# Edits to a minibinder against a Kitasatospora DNA transfer protein

The target is a type IV secretory system conjugative DNA transfer family protein from Kitasatospora.

Target sequence: MTIHTRLIVGTTGSGKTYRLRQLAAQHAADPTVTVWAISPYNELTDTDHHTSPDGAERMLAAALALVEQRRTHGPEHQPTPHEPHLRILVDEVEQVLRQPEAGRMLLQLALTGRPAAVDTVLTASTHRLDLWPLALRDLLADDTEHLPRPHPYTED

Starting binder sequence: MSIFDEIWRELLEANPTEEEVAEIYREIVERLKGRVPEKQARLLPPFKEYADYVVEEMRRKGLLRRR

A model of the two together, with the target as the first chain:
Amino acid sequence: MTIHTRLIVGTTGSGKTYRLRQLAAQHAADPTVTVWAISPYNELTDTDHHTSPDGAERMLAAALALVEQRRTHGPEHQPTPHEPHLRILVDEVEQVLRQPEAGRMLLQLALTGRPAAVDTVLTASTHRLDLWPLALRDLLADDTEHLPRPHPYTED
Amino acid sequence: MSIFDEIWRELLEANPTEEEVAEIYREIVERLKGRVPEKQARLLPPFKEYADYVVEEMRRKGLLRRR
């Protein structure tokens, strides 16, 4: 069992998207993991599926449907190449949370997805987590990583 | 572009009635499964659960043609 970071917080230029790209690259060599991405940028397009924040509800609804299907087959799904672990990378999650249902779907995935081998990794560019659904913020509080500010290249 | 965005776009272009969505969705998914790498195809959602979401979203957004 691996404890996973579920929320990465950092300002612009801190490396949040790079961390998601590294995670996607690690999974690309693993046939038991499929990676989907939601991002306002064109920086996660080398995942198995990607969409913009405007398409987030459709992708998250598909993930929830998979959770429901897998849960009818037993209490815990073991990832295989034919039925892999699904990891959804959500870059700049605040833009997704503007969708009326997206926060509810993210919370539902966080609550129910792990036994079905479905989870998310979120990034946020602001410490204004108080604008989030409270239940989602509380659920992620112990799994939040804060990235340092961008490394200065010059101090002249 | 995600496969979900492609499915959505093709559904909108078909301008379906509510009764037509399920069949058109199935046809689109089967065709797209033949066009994408297997890794991308194998988690496309079961027709029933996801199709119900698609119908509801199109209804809520007023995107279904009236009879």

All structures here are computed models of target and binder, and all binding outcomes are predictions rather than measurements.

## 1. Thr17→Val

In this binder, Thr17→Val leaves predicted binding about the same. The edit exchanges a hydroxyl for a methyl in a loop where neither residue steadily contacts the target, which probably explains the indifference. The starting design remains the incumbent, the best design so far.

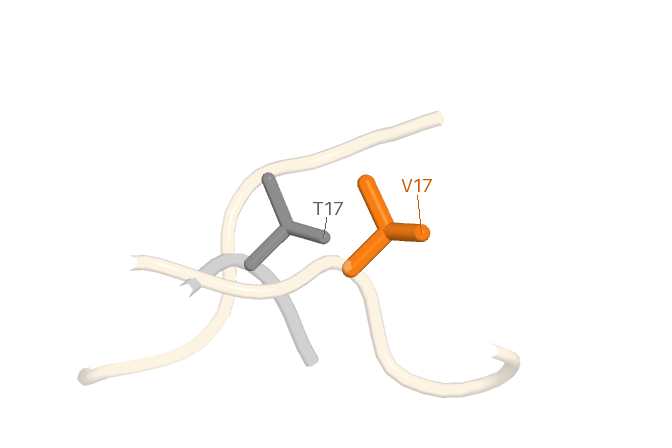
Thr17→Val, with the old side chain gray and the new one orange; target residues, blue in other close-ups, are too distant to appear. Throughout, dashed lines are the polar contacts of just the one model drawn; a bond that most other predictions lack is treated as absent in the text.

## 2. Asp5→Gly and Tyr53→Ser

The variant with Asp5→Gly and Tyr53→Ser is modelled as a poorer binder. In helix 1, glycine gives up the aspartate's hydrogen bond to target Thr51 and salt bridge with target Arg58. In helix 4, tyrosine lies against target Arg58 and Ala61, whereas serine only grazes Ala61. Either loss could be responsible, and neither edit is kept.

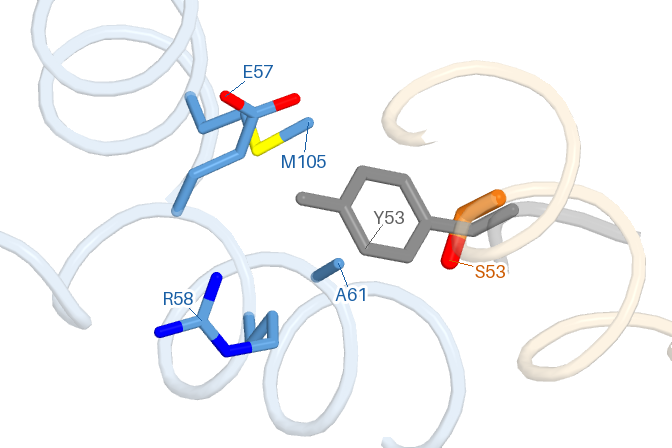
Tyr53→Ser beside target Glu57, Arg58, Ala61 and Met105.

## 3. Ser2→Leu and Asp5→Ser

With Ser2→Leu and Asp5→Ser, computed binding drops. Leucine in the N-terminal loop rests on target His50 but lacks Ser2's backbone hydrogen bond to it. Serine at binder position 5 has no charge to pair with target Arg58 and makes no lasting contact. Removal of Asp5 is again a suspect, though not isolated, and the incumbent stands.

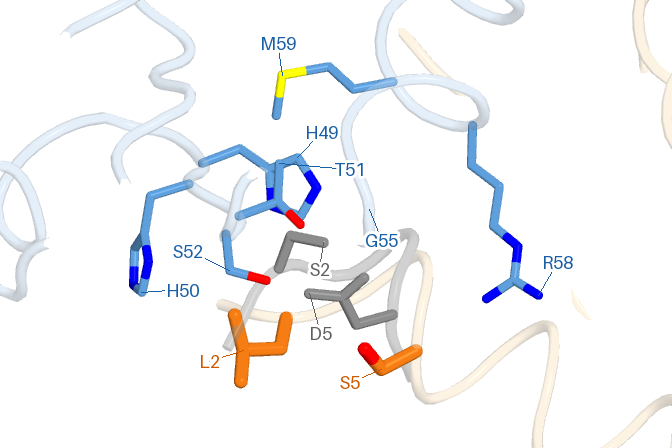
Ser2→Leu and Asp5→Ser near target His50, Thr51 and Arg58.

## 4. Phe4→Trp

The Phe4→Trp variant is expected to bind about as strongly as the incumbent. Phenylalanine in helix 1 sits against target Trp36, Met59 and Ala62, and the larger indole also reaches His49 and Arg58. Nearby hydrogen bonds from binder Ser2 and Asp5 disappear, perhaps offsetting the added packing. Phe4 stays.

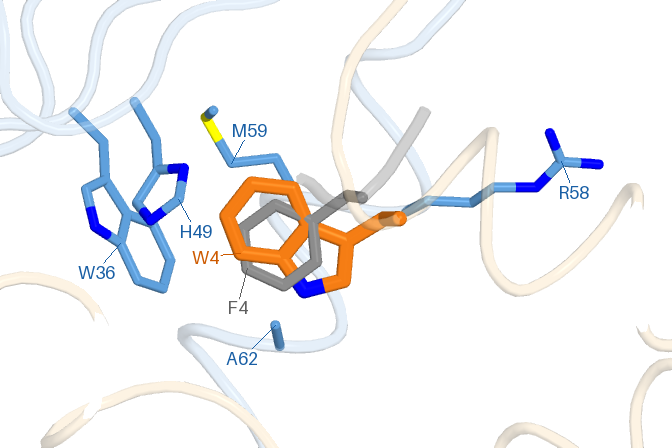
Phe4→Trp among target Trp36, His49, Arg58, Met59 and Ala62.

## 5. Lys39→Trp and Glu57→Ile

In the presence of Lys39→Trp and Glu57→Ile, predicted binding is greatly diminished. Tryptophan in helix 3 still touches target Asp48 but cannot replace lysine's salt bridge. Isoleucine in helix 4 removes a like-charge encounter with the target's own Glu57 and packs against that residue and Arg58. The lost salt bridge, along with backbone hydrogen bonds lost at target His49 and His50, may outweigh this relief. Both edits are dropped.

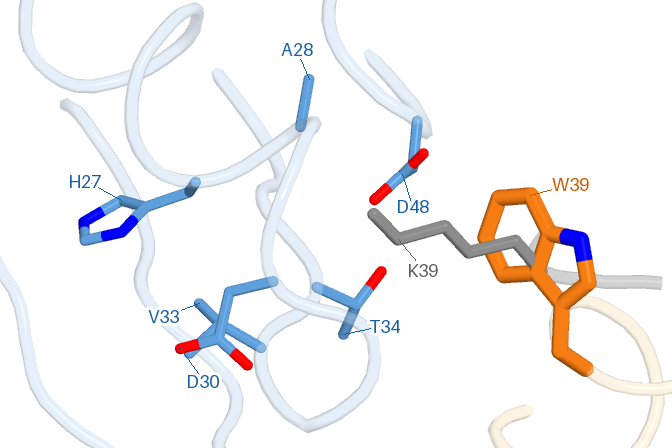
Lys39→Trp near target Val33, Thr34 and Asp48.

## 6. Lys39→Gln and Tyr50→Phe

Modelled binding deteriorates after Lys39→Gln and Tyr50→Phe. Neutral glutamine forfeits the salt bridge and only brushes target Val33, Thr34 and Asp48. Phenylalanine in helix 4 preserves packing against target Ala61 and Ala62 but lacks the hydroxyl that bonds to the backbone of Arg58. Each edit removes a polar interaction, so either could matter. The incumbent is unchanged.

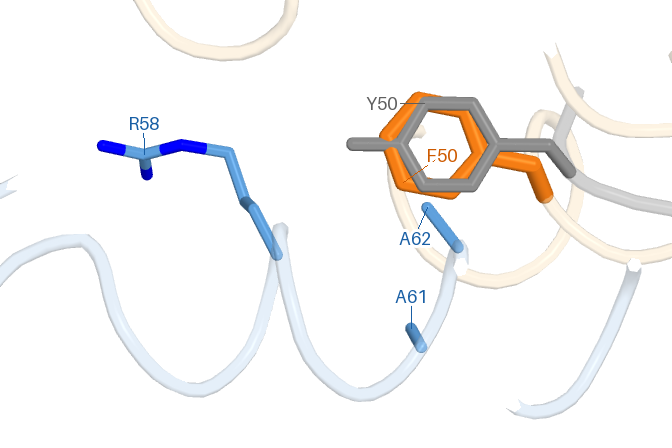
Tyr50→Phe beside target Arg58, Ala61 and Ala62.

## 7. Pro46→Tyr

In this binder, Pro46→Tyr sharply reduces predicted binding and is discarded. Proline, in the loop before helix 4, touches target Gln69. The tyrosine cannot be placed reliably, so its contacts offer no explanation, although a bulky ring may be hard to accommodate here.

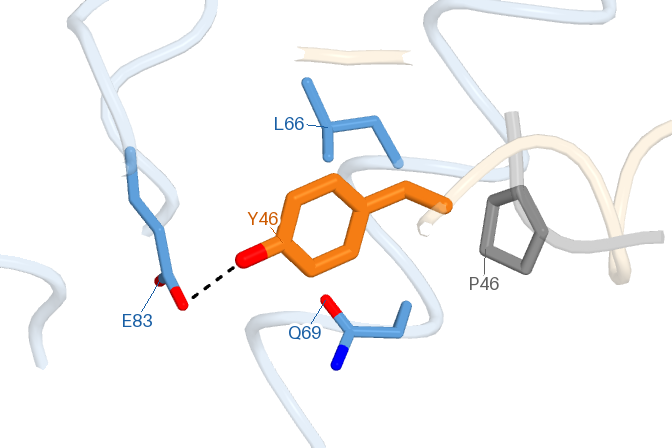
Pro46→Tyr with target Leu66, Gln69 and Glu83.

## 8. Pro46→Thr

Variant Pro46→Thr is modelled as an improved binder. Threonine gives up the contact with target Gln69 and has no steady partner, so its own contacts do not explain the gain. Binder Glu49 now meets target Gln69, and binder Tyr53 meets target Glu57, suggesting that helix 4 settles differently. This variant becomes the incumbent.

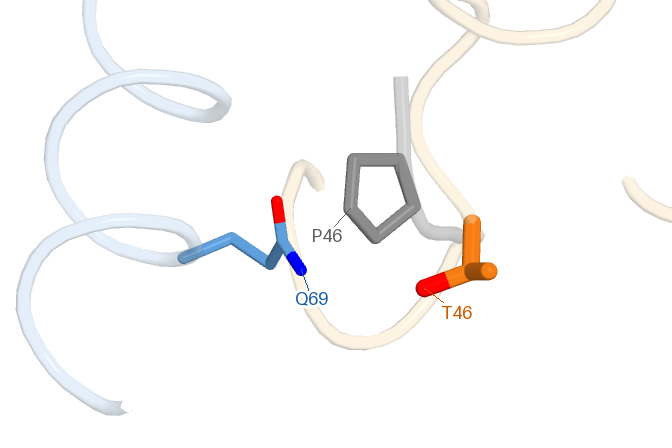
Pro46→Thr beside target Gln69.

## 9. Gln40→Ile and Leu43→Asn

With Gln40→Ile and Leu43→Asn, computed binding falls steeply. Both positions lie in helix 3. Binder Leu43 occupies a largely nonpolar patch of target Thr34, Trp36, Leu66, Pro84 and Leu86, of which polar asparagine retains only Trp36. Isoleucine scarcely reaches target Asp48 and His49, where glutamine rests. Lost hydrophobic packing is a plausible cause, and the pair is rejected.

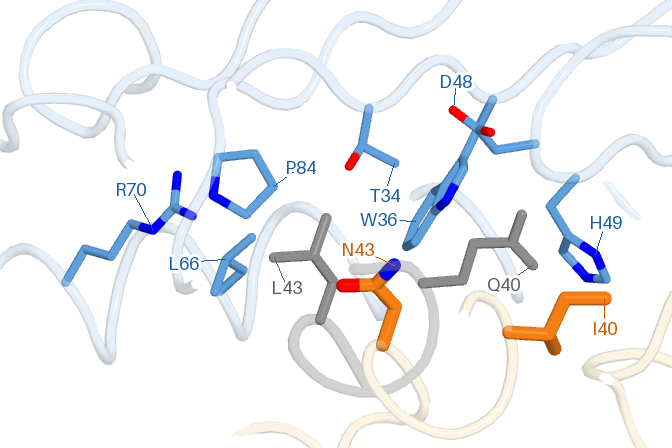
Gln40→Ile and Leu43→Asn near target Thr34, Trp36, Asp48, His49, Leu66 and Pro84.

## 10. Tyr53→Asn

The Tyr53→Asn variant is expected to bind more weakly than the incumbent. The tyrosine spans target Glu57, Arg58, Ala61 and Met105, while asparagine reaches only Ala61. This single edit, which is not kept, suggests that the position needs a broad side chain to cover the target's helical surface.

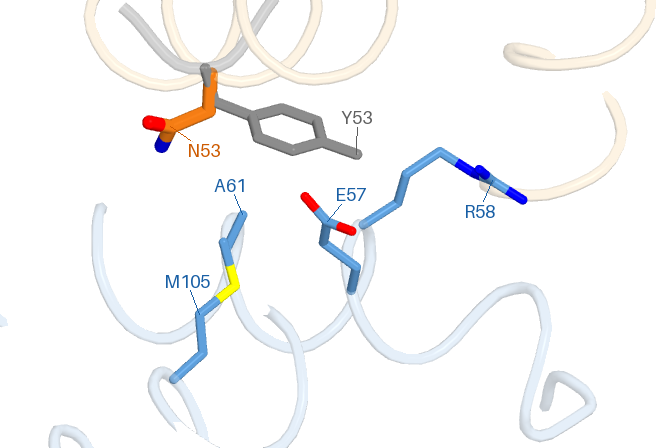
Tyr53→Asn beside target Glu57, Arg58, Ala61 and Met105.

## 11. Ser2→Gly and Asp5→Glu

In the presence of Ser2→Gly and Asp5→Glu, predicted binding is diminished. Glycine loses the backbone hydrogen bond with target His50. Glutamate keeps the negative charge, but the longer side chain bonds to target Ser52 instead of pairing with Arg58. Reach may therefore matter as well as charge, though glycine's flexibility could also contribute. The incumbent stands.

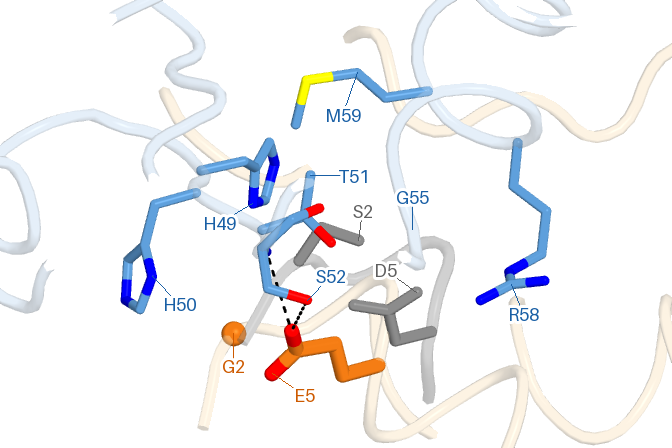
Ser2→Gly and Asp5→Glu near target His50, Thr51, Ser52 and Arg58.

## 12. Gln40→Leu and Tyr53→Trp

Modelled binding improves after Gln40→Leu and Tyr53→Trp. Leucine keeps contact with target His49 and trades Asp48 for Trp36, an apt partner for a nonpolar side chain. Tryptophan lays a broad ring over target Arg58, Ala61 and Met105. Better burial at either site could explain the gain, which comes despite the loss of binder Ser2's backbone bond to target His50. Both edits join Thr46 in the new incumbent.

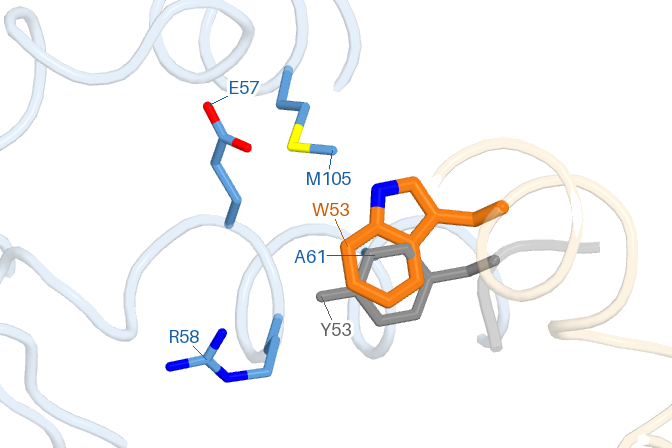
Tyr53→Trp beside target Glu57, Arg58, Ala61 and Met105.

## 13. Leu40→Met and Leu43→Thr

In this binder, Leu40→Met and Leu43→Thr reduce predicted binding. Methionine preserves the contacts with target Trp36 and His49. The shorter, more polar threonine holds target Thr34 and Pro84 but loses Trp36 and Leu66. The contacts point to binder position 43 without proving it responsible, and both leucines stay.

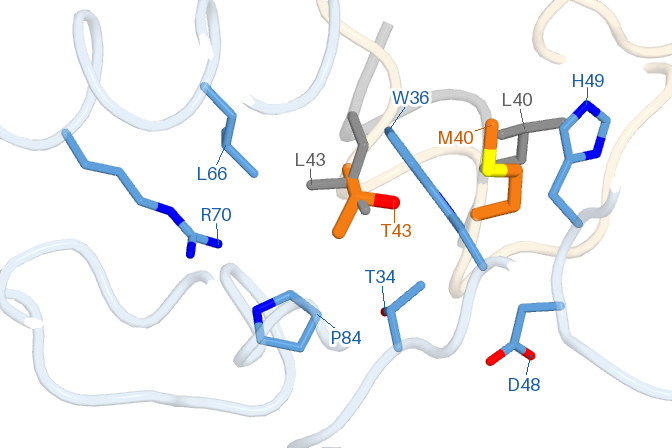
Leu40→Met and Leu43→Thr near target Thr34, Trp36, His49, Leu66 and Pro84.

## 14. Arg42→Lys

Variant Arg42→Lys is modelled as a compromised binder. From helix 3, both side chains bond to the backbone of target Pro81 and lean on His82, but only arginine also hydrogen-bonds to that histidine. Its branched, flat guanidinium group seems to offer something that charge alone does not. Arg42 is retained.

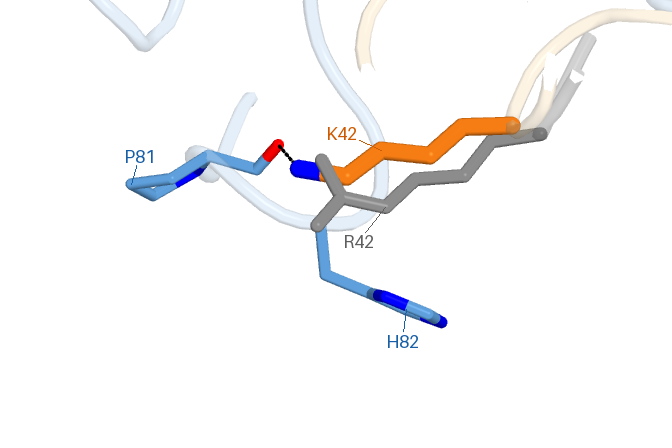
Arg42→Lys beside target Pro81 and His82.

## 15. Phe4→Leu and Leu40→Val

With Phe4→Leu and Leu40→Val, computed binding drops. Leucine at binder position 4 keeps target His49 and Met59 but loses Trp36, Arg58 and Ala62. Valine touches target Asp48 and His49, and likewise misses Trp36. The smaller side chains probably leave that target ring poorly covered, and neither is adopted.

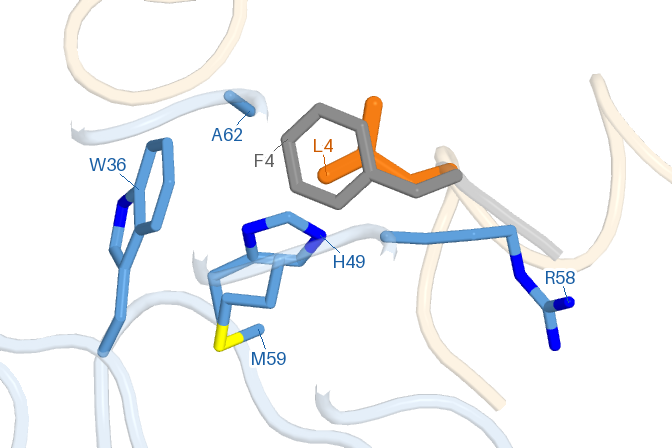
Phe4→Leu among target Trp36, His49, Arg58, Met59 and Ala62.

## 16. Thr46→Pro and Phe47→Glu

The variant with Thr46→Pro and Phe47→Glu is expected to bind more strongly than the incumbent, and replaces it. The restored proline nestles against target Ala65, Leu66 and Gln69, where threonine has no steady contact. Neither residue at binder position 47, in helix 4, steadily engages the target, and binder Asp5, Arg42 and Tyr50 each lose a hydrogen bond. Since threonine outperforms proline in variant 8, proline's value may depend on Glu47 or the intervening edits. Neither edit can take sole credit.

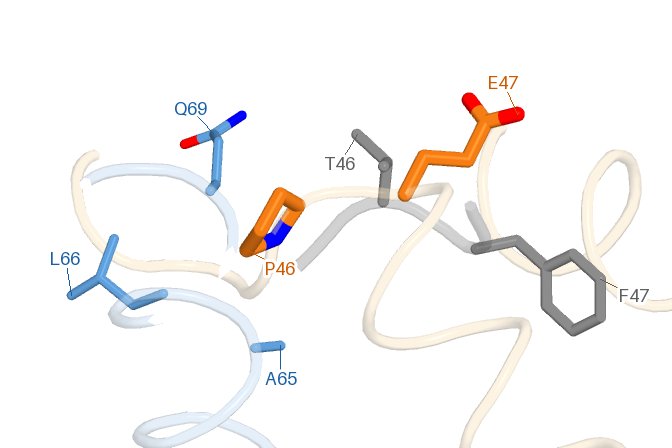
Thr46→Pro and Phe47→Glu near target Ala65, Leu66 and Gln69.

## The final design and what the target wants

Variant 16 is the best overall and is predicted to bind far better than the starting design. Its net edits are Gln40→Leu, Phe47→Glu and Tyr53→Trp.

Final binder sequence: MSIFDEIWRELLEANPTEEEVAEIYREIVERLKGRVPEKLARLLPPEKEYADWVVEEMRRKGLLRRR

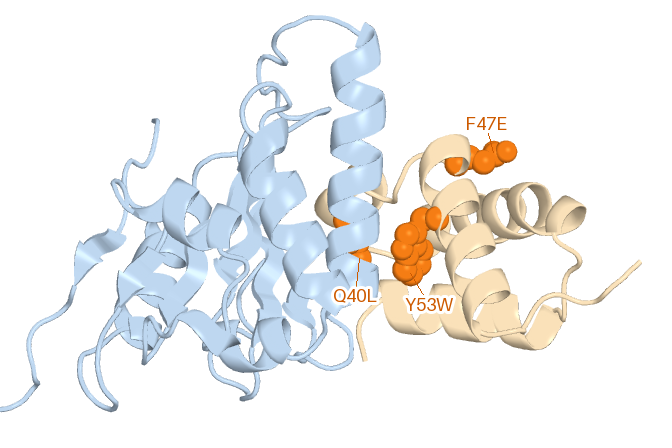
The final complex, with the target pale blue, the binder pale orange and side chains that differ from the start as orange spheres.

The predictions favor generous nonpolar coverage around target Trp36, supplied by an aromatic residue at binder position 4 and leucines at 40 and 43. They also favor a large aromatic at binder position 53, over target Arg58, Ala61 and Met105, with binder Tyr50 packed alongside.

Around this core, the favored designs keep binder Asp5 paired with target Arg58, binder Lys39 with target Asp48, and binder Arg42 against target Pro81 and His82. Binder position 46 accepts proline or threonine, depending on context.

The predictions discourage small or polar replacements at binder positions 43 and 53, loss of the salt bridges at 5 and 39, lysine at 42 and tyrosine at 46. The preferences at positions 5, 39, 40, 43 and 50 rest on paired edits and are correspondingly less certain.